The starting design was an 88-residue minibinder modelled against RuvC, the crossover junction endodeoxyribonuclease from Gammaproteobacteria. Its first strand paired with a target strand, while its second helix and second strand supplied flanking contacts.

Target sequence: MTTIILGIDPGTNITGYGIVELSNEGSLKYIHHEIIKTGLKNKYTKKLSVIFQTTQKIIEKFNPNHVAIESVFFSVNAGTAIKLGQARGAAICACGNHELNIYEYSPRKVKLILTDNGASDKIELQRNVKKTLNIRRELEIDASDALAVAICHAIIFNEDKNNTNSI

Starting binder: SEREEALARVRALFAAIEAVNSQPLSDEERAAKIRALKRELEEAADEVNPIYRIPYYYDPAAAAGGSGEGVPEGVKVELIFVDDEDDQ

This is the structural model for those sequences.
Amino acid sequence: MTTIILGIDPGTNITGYGIVELSNEGSLKYIHHEIIKTGLKNKYTKKLSVIFQTTQKIIEKFNPNHVAIESVFFSVNAGTAIKLGQARGAAICACGNHELNIYEYSPRKVKLILTDNGASDKIELQRNVKKTLNIRRELEIDASDALAVAICHAIIFNEDKNNTNSI
Amino acid sequence: SEREEALARVRALFAAIEAVNSQPLSDEERAAKIRALKRELEEAADEVNPIYRIPYYYDPAAAAGGSGEGVPEGVKVELIFVDDEDDQ
Repeated sequence: MTTIILGIDPGTNITGYGIVELSNEGSLKYIHHEIIKTGLKNKYTKKLSVIFQTTQKIIEKFNPNHVAIESVFFSVNAGTAIKLGQARGAAICACGNHELNIYEYSPRKVKLILTDNGASDKIELQRNVKKTLNIRRELEIDASDALAVAICHAIIFNEDKNNTNSI
Repeated sequence: SEREEALARVRALFAAIEAVNSQPLSDEERAAKIRALKRELEEAADEVNPIYRIPYYYDPAAAAGGSGEGVPEGVKVELIFVDDEDDQ
């Protein structure tokens, strides 16, 4: 029985989605990725509405079992942190409408799991994503980040599943 | 108008990106062509500020004869919203 994992990298201007399949044997397969570009000058409420609607469409099309999202830390700029949290909330609401469980991972955890270095940069992380999923084409960074959190969840979930199945 | 011309350019680039899906190109040539067109699209989009998505999809029709070969990946660009009102 395979597990379909949707990773989301929410952002007010660019939101990324990545979908992977985890087999019972623990292998990972690329399924899909995309981004939304909402433009800098569009009304903020329109951007949130589009994030919500697009997330719903992706869930309906791919029917994931699990959703993975990076944790956020508040920055020193409270206004920016609030807007990022609202964009994230739009994606989470769409997941809640489909009764999906959401799993959160810190950026450091994602990097550690994928690269064995919690402080690795975005380029190294992207290289690991492409290698893990055997992707030969360029990835937009937001889609790569969405795939990265989905891979992180898949690895952790697979370890937990195997631990409970030990003799 | 300049805005109408810019939007027409954006839509032409959407069509150009999708047209690559059916071209008889190697995987590397296809990826390079899509990459260049995406770059042009981002430049043109700054003028009209559209909201759009870029999904990748597997096209069963394109894959029908390609079992066991490098089946071309399908890139689609969908316009979600463009603001016709002048908020300037």

Binder residues Tyr52, Ile54 and Tyr56 made backbone hydrogen bonds with target Lys37, Ile35 and His33, respectively. From the binder's helix, Arg35, Lys38 and Glu42 formed salt bridges to target Glu138, Glu140 and Lys37. All structures and outcomes here were computed, and none was confirmed by experiment. Each variant was built on and compared with the best design so far, called the template.

Y52V shortened a strand residue that lay against target Lys37. This substitution was expected to weaken the complex, and it was dropped. No reliable binding pose emerged, but valine may have been too short to cover the lysine's long hydrocarbon stem as the ring had.

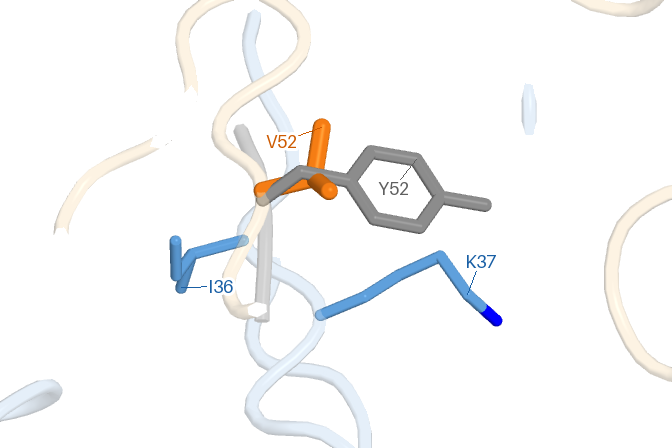
Y52V beside target Ile36 and Lys37, with the old side chain in gray, the new one in orange and target residues in blue. The close-ups each come from a single predicted structure, whose polar contacts are dashed; a bond that most other predictions lack is treated as absent in the text.

I51A and E73P came together. Binder Ile51 had nestled against target Thr38, Asn42 and Val50, while Glu73, on the binder's second strand, formed a salt bridge with target Arg137. The binder bearing both was predicted to engage RuvC far less tightly than the template. Its placement was uncertain, and either lost packing or a proline-distorted strand could have been responsible.

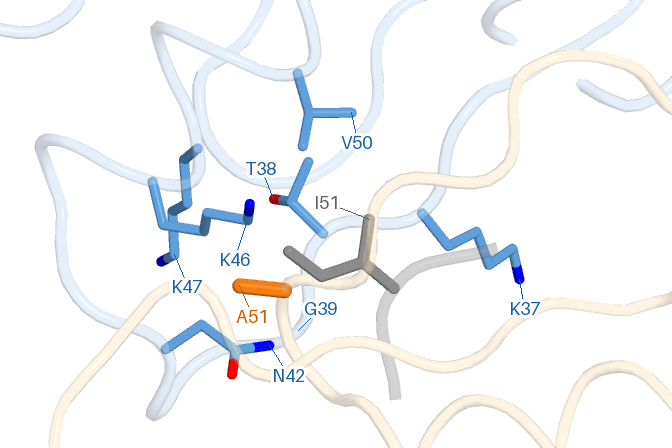
I51A overlaid on the template's pose, near target Thr38, Asn42 and Val50.

E42M removed the helix's charge partner for target Lys37, and I51Q put a polar amide where isoleucine had met target Val50. In this variant, predicted recognition was far poorer. There was no dependable pose, and the cost of losing a salt bridge could not be separated from that of changing a hydrophobic contact.

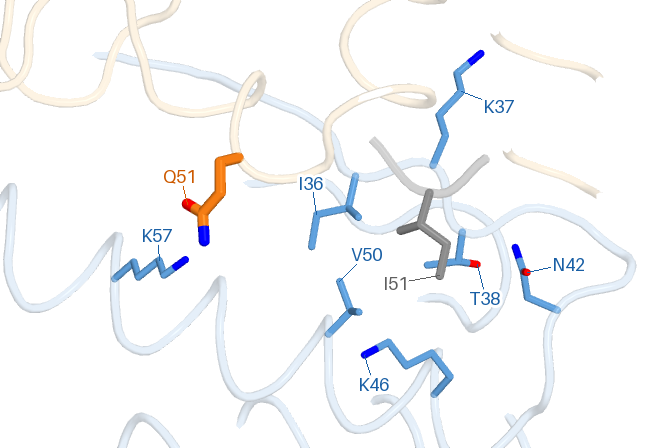
I51Q overlaid on the template's pose, with target Thr38, Asn42 and Val50 among its neighbors.

E73D kept the charge facing target Arg137 but shortened its reach. It amounted to a roughly neutral substitution for predicted binding, so the template stayed. Asp73 made no lasting target contact, while binder Tyr57 gained packing against target His32. The original salt bridge was apparently dispensable.

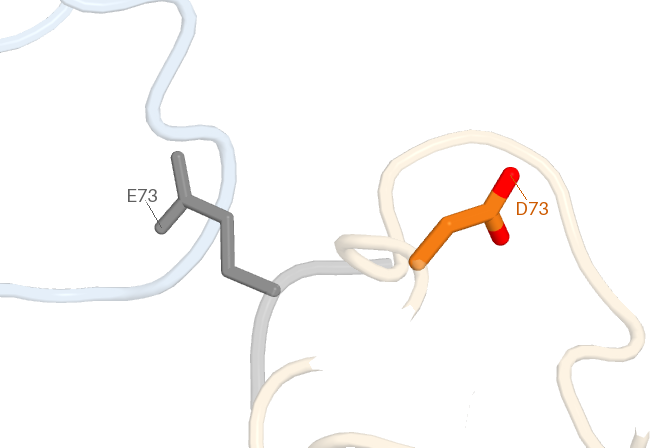
E73D with the old binder laid onto the new pose and no target residue close enough to draw.

R53V removed the salt bridge from the binder's first strand to target Glu34. The substitution was expected to weaken the complex greatly, and left the pose unresolved. Valine generally suits strands, so the loss of arginine's charge and reach seemed the likelier cause.

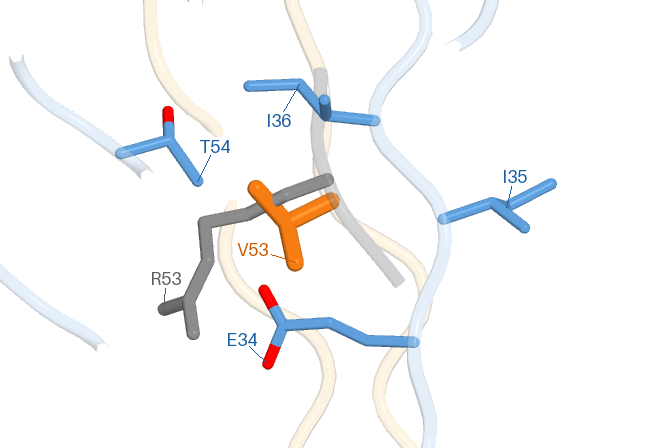
R53V near target Glu34, Ile35, Ile36 and Thr54.

R53Y and E73Q neutralized the binder's partners for target Glu34 and Arg137. This binder was predicted to hold RuvC far less tightly than the template and could not be placed reliably. The pairing obscured the cause, although, like R53V, it fit a need for positive charge opposite target Glu34.

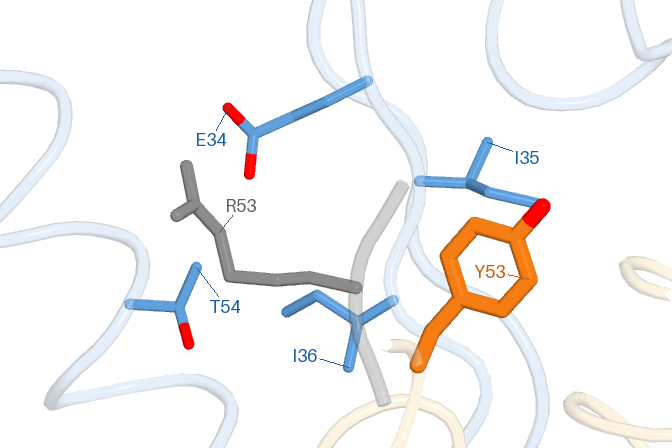
R53Y overlaid on the template's pose, near target Glu34, Ile35, Ile36 and Thr54.

E73L exchanged the acid beside target Arg137 for a hydrophobic side chain. Modelled recognition was far better, and this variant became the template. Leu73 packed against target Tyr30 and Arg137 and made a backbone hydrogen bond to the latter. Elsewhere, binder Asp27 and Glu69 picked up target Arg136, and binder Arg30 met target Arg137. An aromatic ring and an arginine's stem probably offered a surface better suited to leucine than to either acid.

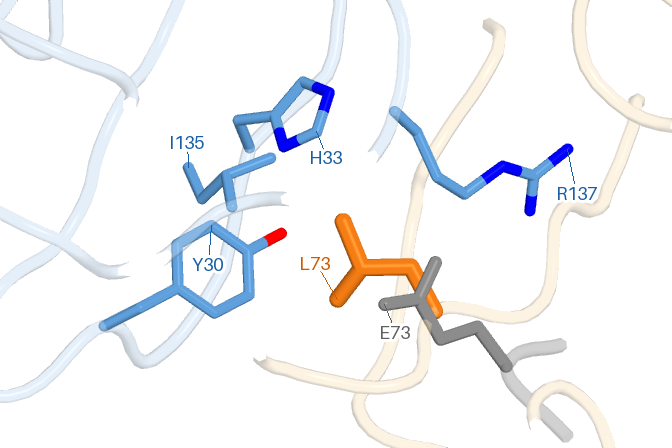
E73L among target Tyr30, His33, Ile135 and Arg137.

N49D charged a loop residue that touched target Lys41 and hydrogen-bonded with Asn42, while V75L enlarged a second-strand residue grazing target Arg137. Together they were a large downgrade to predicted binding. Without a trustworthy pose, neither could be singled out, though the nearby lysine was evidently no guarantee that a variant with an added acid would benefit.

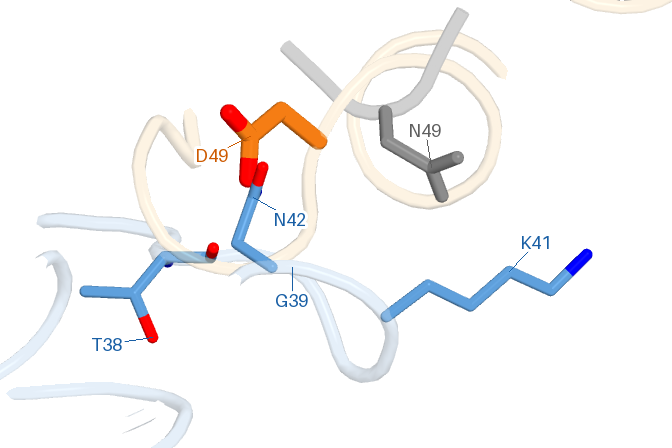
N49D overlaid on the template's pose, beside target Thr38, Gly39, Lys41 and Asn42.

I51A was then tried alone, trimming the side chain that rested on target Thr38, Asn42 and Val50. It was expected to weaken the complex severely, and no convincing pose formed. Alanine's methyl group probably could not fill the space that isoleucine had occupied.

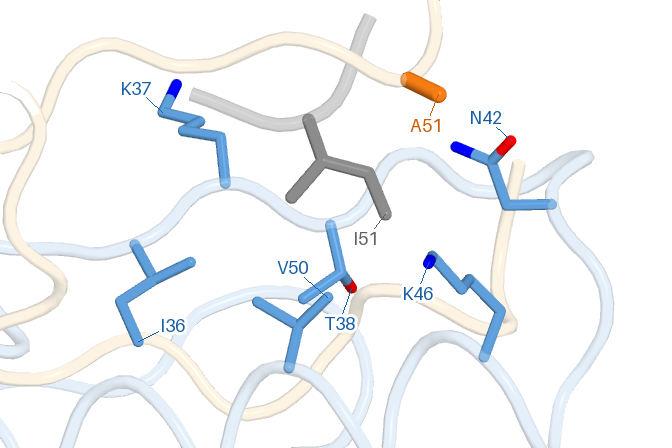
I51A overlaid on the template's pose, facing target Thr38, Asn42, Lys46 and Val50.

I54N altered a strand residue that met target Ile35 through both backbone and side chain. The resulting binder was predicted to engage far less tightly than the template, with no settled pose. Asparagine is polar and less inclined to form strands, so it may have undermined both packing and pairing.

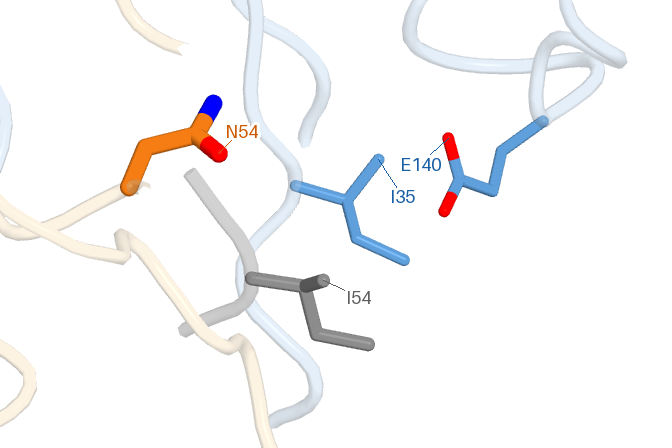
I54N overlaid on the template's pose, near target Ile35 and Glu140.

P55L replaced a strand proline lying against target Glu34, and D83P changed a loop residue with no consistent target contact. Predicted recognition was better, and both substitutions entered the template. Leu55 kept target Glu34 and added His32, whereas Pro83 only brushed target Asn42. Broader packing and a more regular strand made leucine a plausible contributor, but neither change was tested alone.

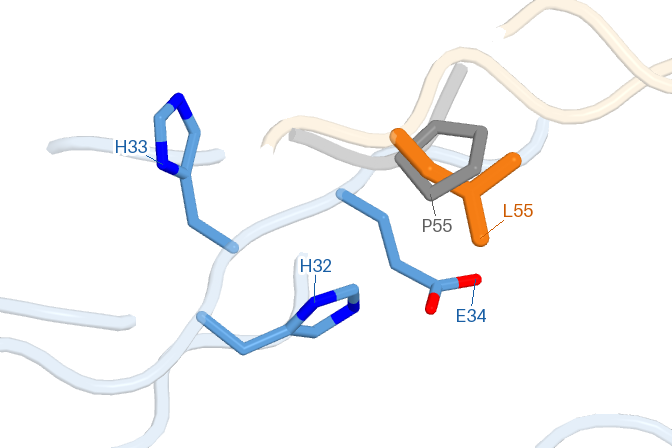
P55L alongside target His32, His33 and Glu34.

Y58P changed a residue farther along the first strand that had no persistent partner on RuvC. It was an upgrade to modelled binding and was carried forward. Pro58 settled against target Tyr30, while binder Arg35 replaced Lys38 as the partner of target Glu140. Proline may have supplied compact packing and rigidity just beyond the paired stretch, where its lack of a backbone NH would cost little.

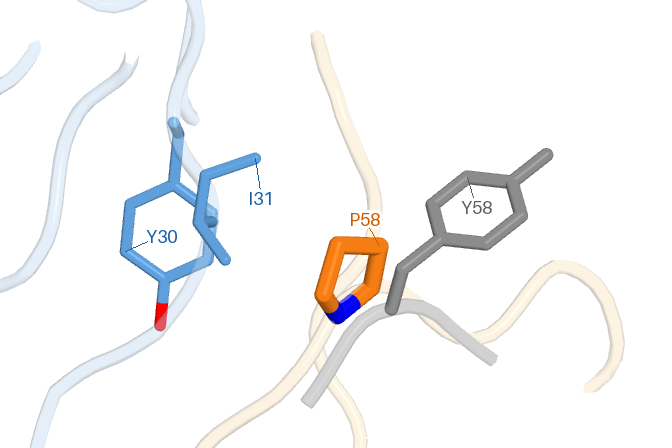
Y58P next to target Tyr30 and Ile31.

I34M and E42T both altered the helix, where Ile34 had skimmed target Leu139 and Glu42 formed a salt bridge with target Lys37. The pair was expected to leave the complex about as strong, and was not kept. Met34 had no stable contact and binder Pro72 lost its packing against target Arg136, but Thr42 hydrogen-bonded to target Lys37, perhaps standing in for the salt bridge.

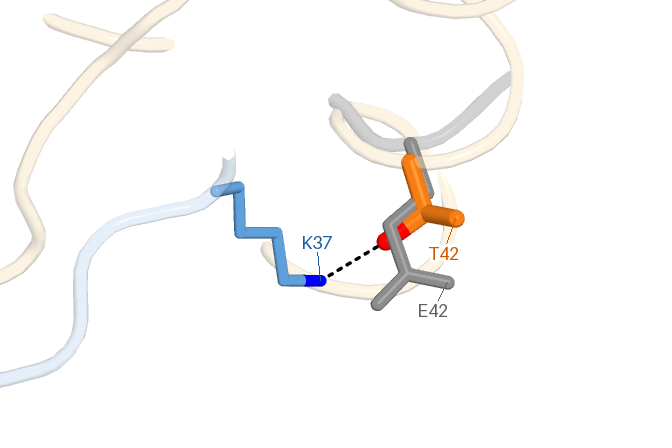
E42T beside target Lys37.

Y52E put an acid in place of the ring lying along target Lys37. This binder was predicted to engage far less tightly than the template. Glu52 retained both backbone pairing and packing there, while binder Asp27 lost packing against target Arg136 and Glu138, and binder Tyr56 and Leu73 gained contact with target Arg137. The local contacts did not explain the drop, though together with Y52V it suggested a preference for tyrosine's broad ring.

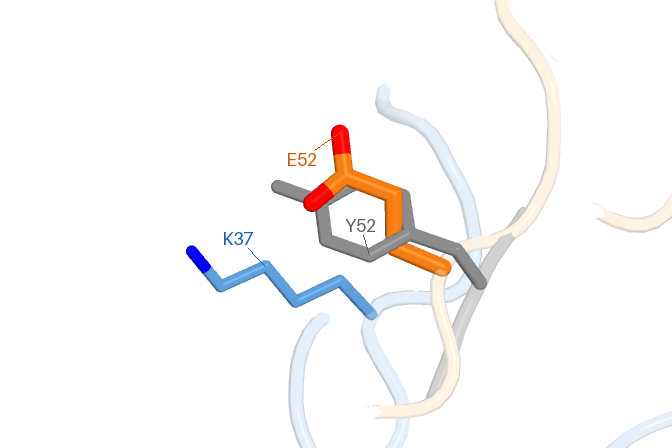
Y52E beside target Lys37.

Y56F removed the hydroxyl from a strand residue that packed against target His33, Leu139 and Asp142 and hydrogen-bonded to that aspartate. Alongside it, V71M changed a loop residue whose backbone paired with target Asn134 and Arg136. Computed recognition was far poorer. Phe56 kept its strand pairing but traded target Leu139 and Asp142 for Arg137, and Met71 held only a backbone hydrogen bond to target Asn134. Either the missing hydroxyl or the loosened loop could have mattered.

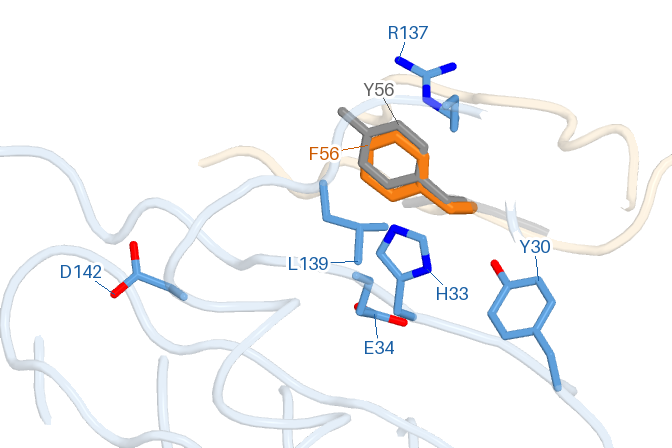
Y56F with target His33, Arg137, Leu139 and Asp142 among the surrounding residues.

Y57N replaced a strand residue in only glancing contact with target Tyr30, Ile31 and His32. It was a downgrade to predicted binding. Asn57 made the same light contacts, while the binder's helix changed partners, with Arg35 moving from target Glu140 to Glu138. Nothing local accounted for the result, although asparagine may have supported the strand less well.

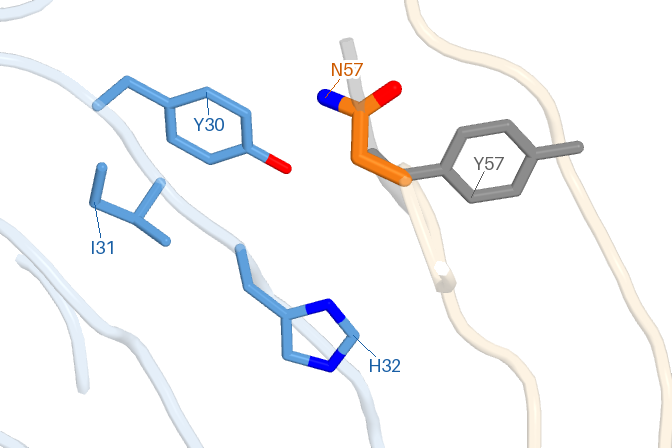
Y57N near target Tyr30, Ile31 and His32.

G70E added a side chain to a loop glycine whose backbone hydrogen-bonded to target Arg136. It was expected to weaken the complex. Glu70 packed against target Asn134, Ile135 and Arg136, and binder Glu69 gained a bond to target Asn134, but binder positions 68 and 70 lost their backbone bonds to the arginine. Glycine's flexibility probably allowed a loop shape worth more than the added packing.

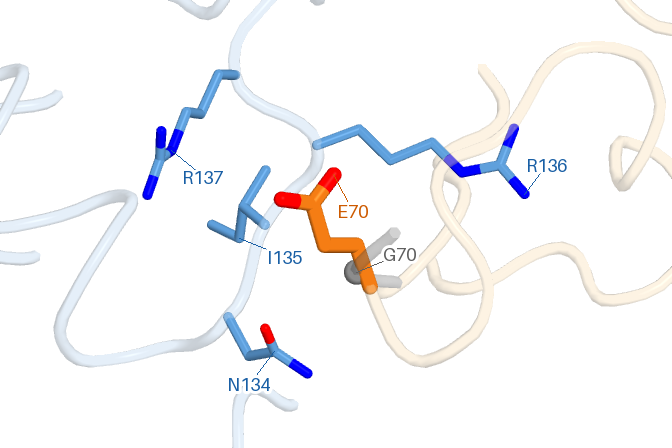
G70E beside target Asn134, Ile135, Arg136 and Arg137.

The best design overall carried P55L, Y58P, E73L and D83P. It was predicted to bind far better than the start, with a confidently modelled interface.

Final binder: SEREEALARVRALFAAIEAVNSQPLSDEERAAKIRALKRELEEAADEVNPIYRILYYPDPAAAAGGSGEGVPLGVKVELIFVPDEDDQ

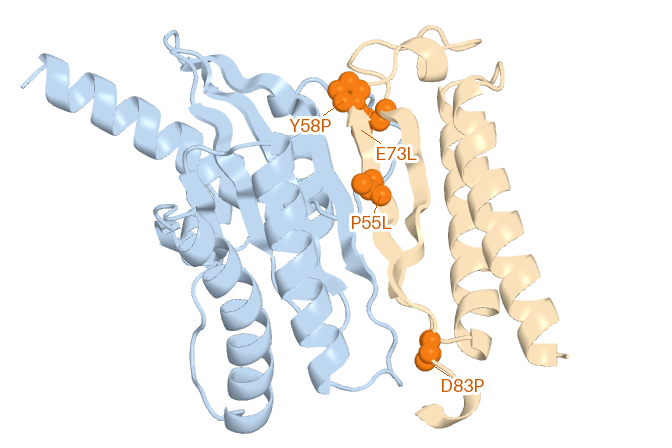
The final complex, with RuvC in pale blue, the binder in pale orange and side chains that differ from the start as orange spheres.

The predictions favored a binder strand paired with target His33 through Lys37. On that strand, they preferred hydrophobic isoleucines at 51 and 54, tyrosine at 52, and a long, positive side chain at 53 facing target Glu34. Binder Tyr57 was worth keeping, as were Asn49, Tyr56 and Val71, although the evidence for those three came only from paired substitutions.

Around that core, the predictions favored nonpolar packing against target Tyr30 from binder Leu73 and Pro58, possibly helped by Leu55 against target His32, and a glycine at 70 in the loop beside target Arg136. The salt bridges from binder positions 42 and 73 appeared replaceable. The changes to avoid were shrinking the strand's hydrophobic anchors, making them polar, removing the charge at 53, and trading the loop's backbone hydrogen bonds for side-chain bulk.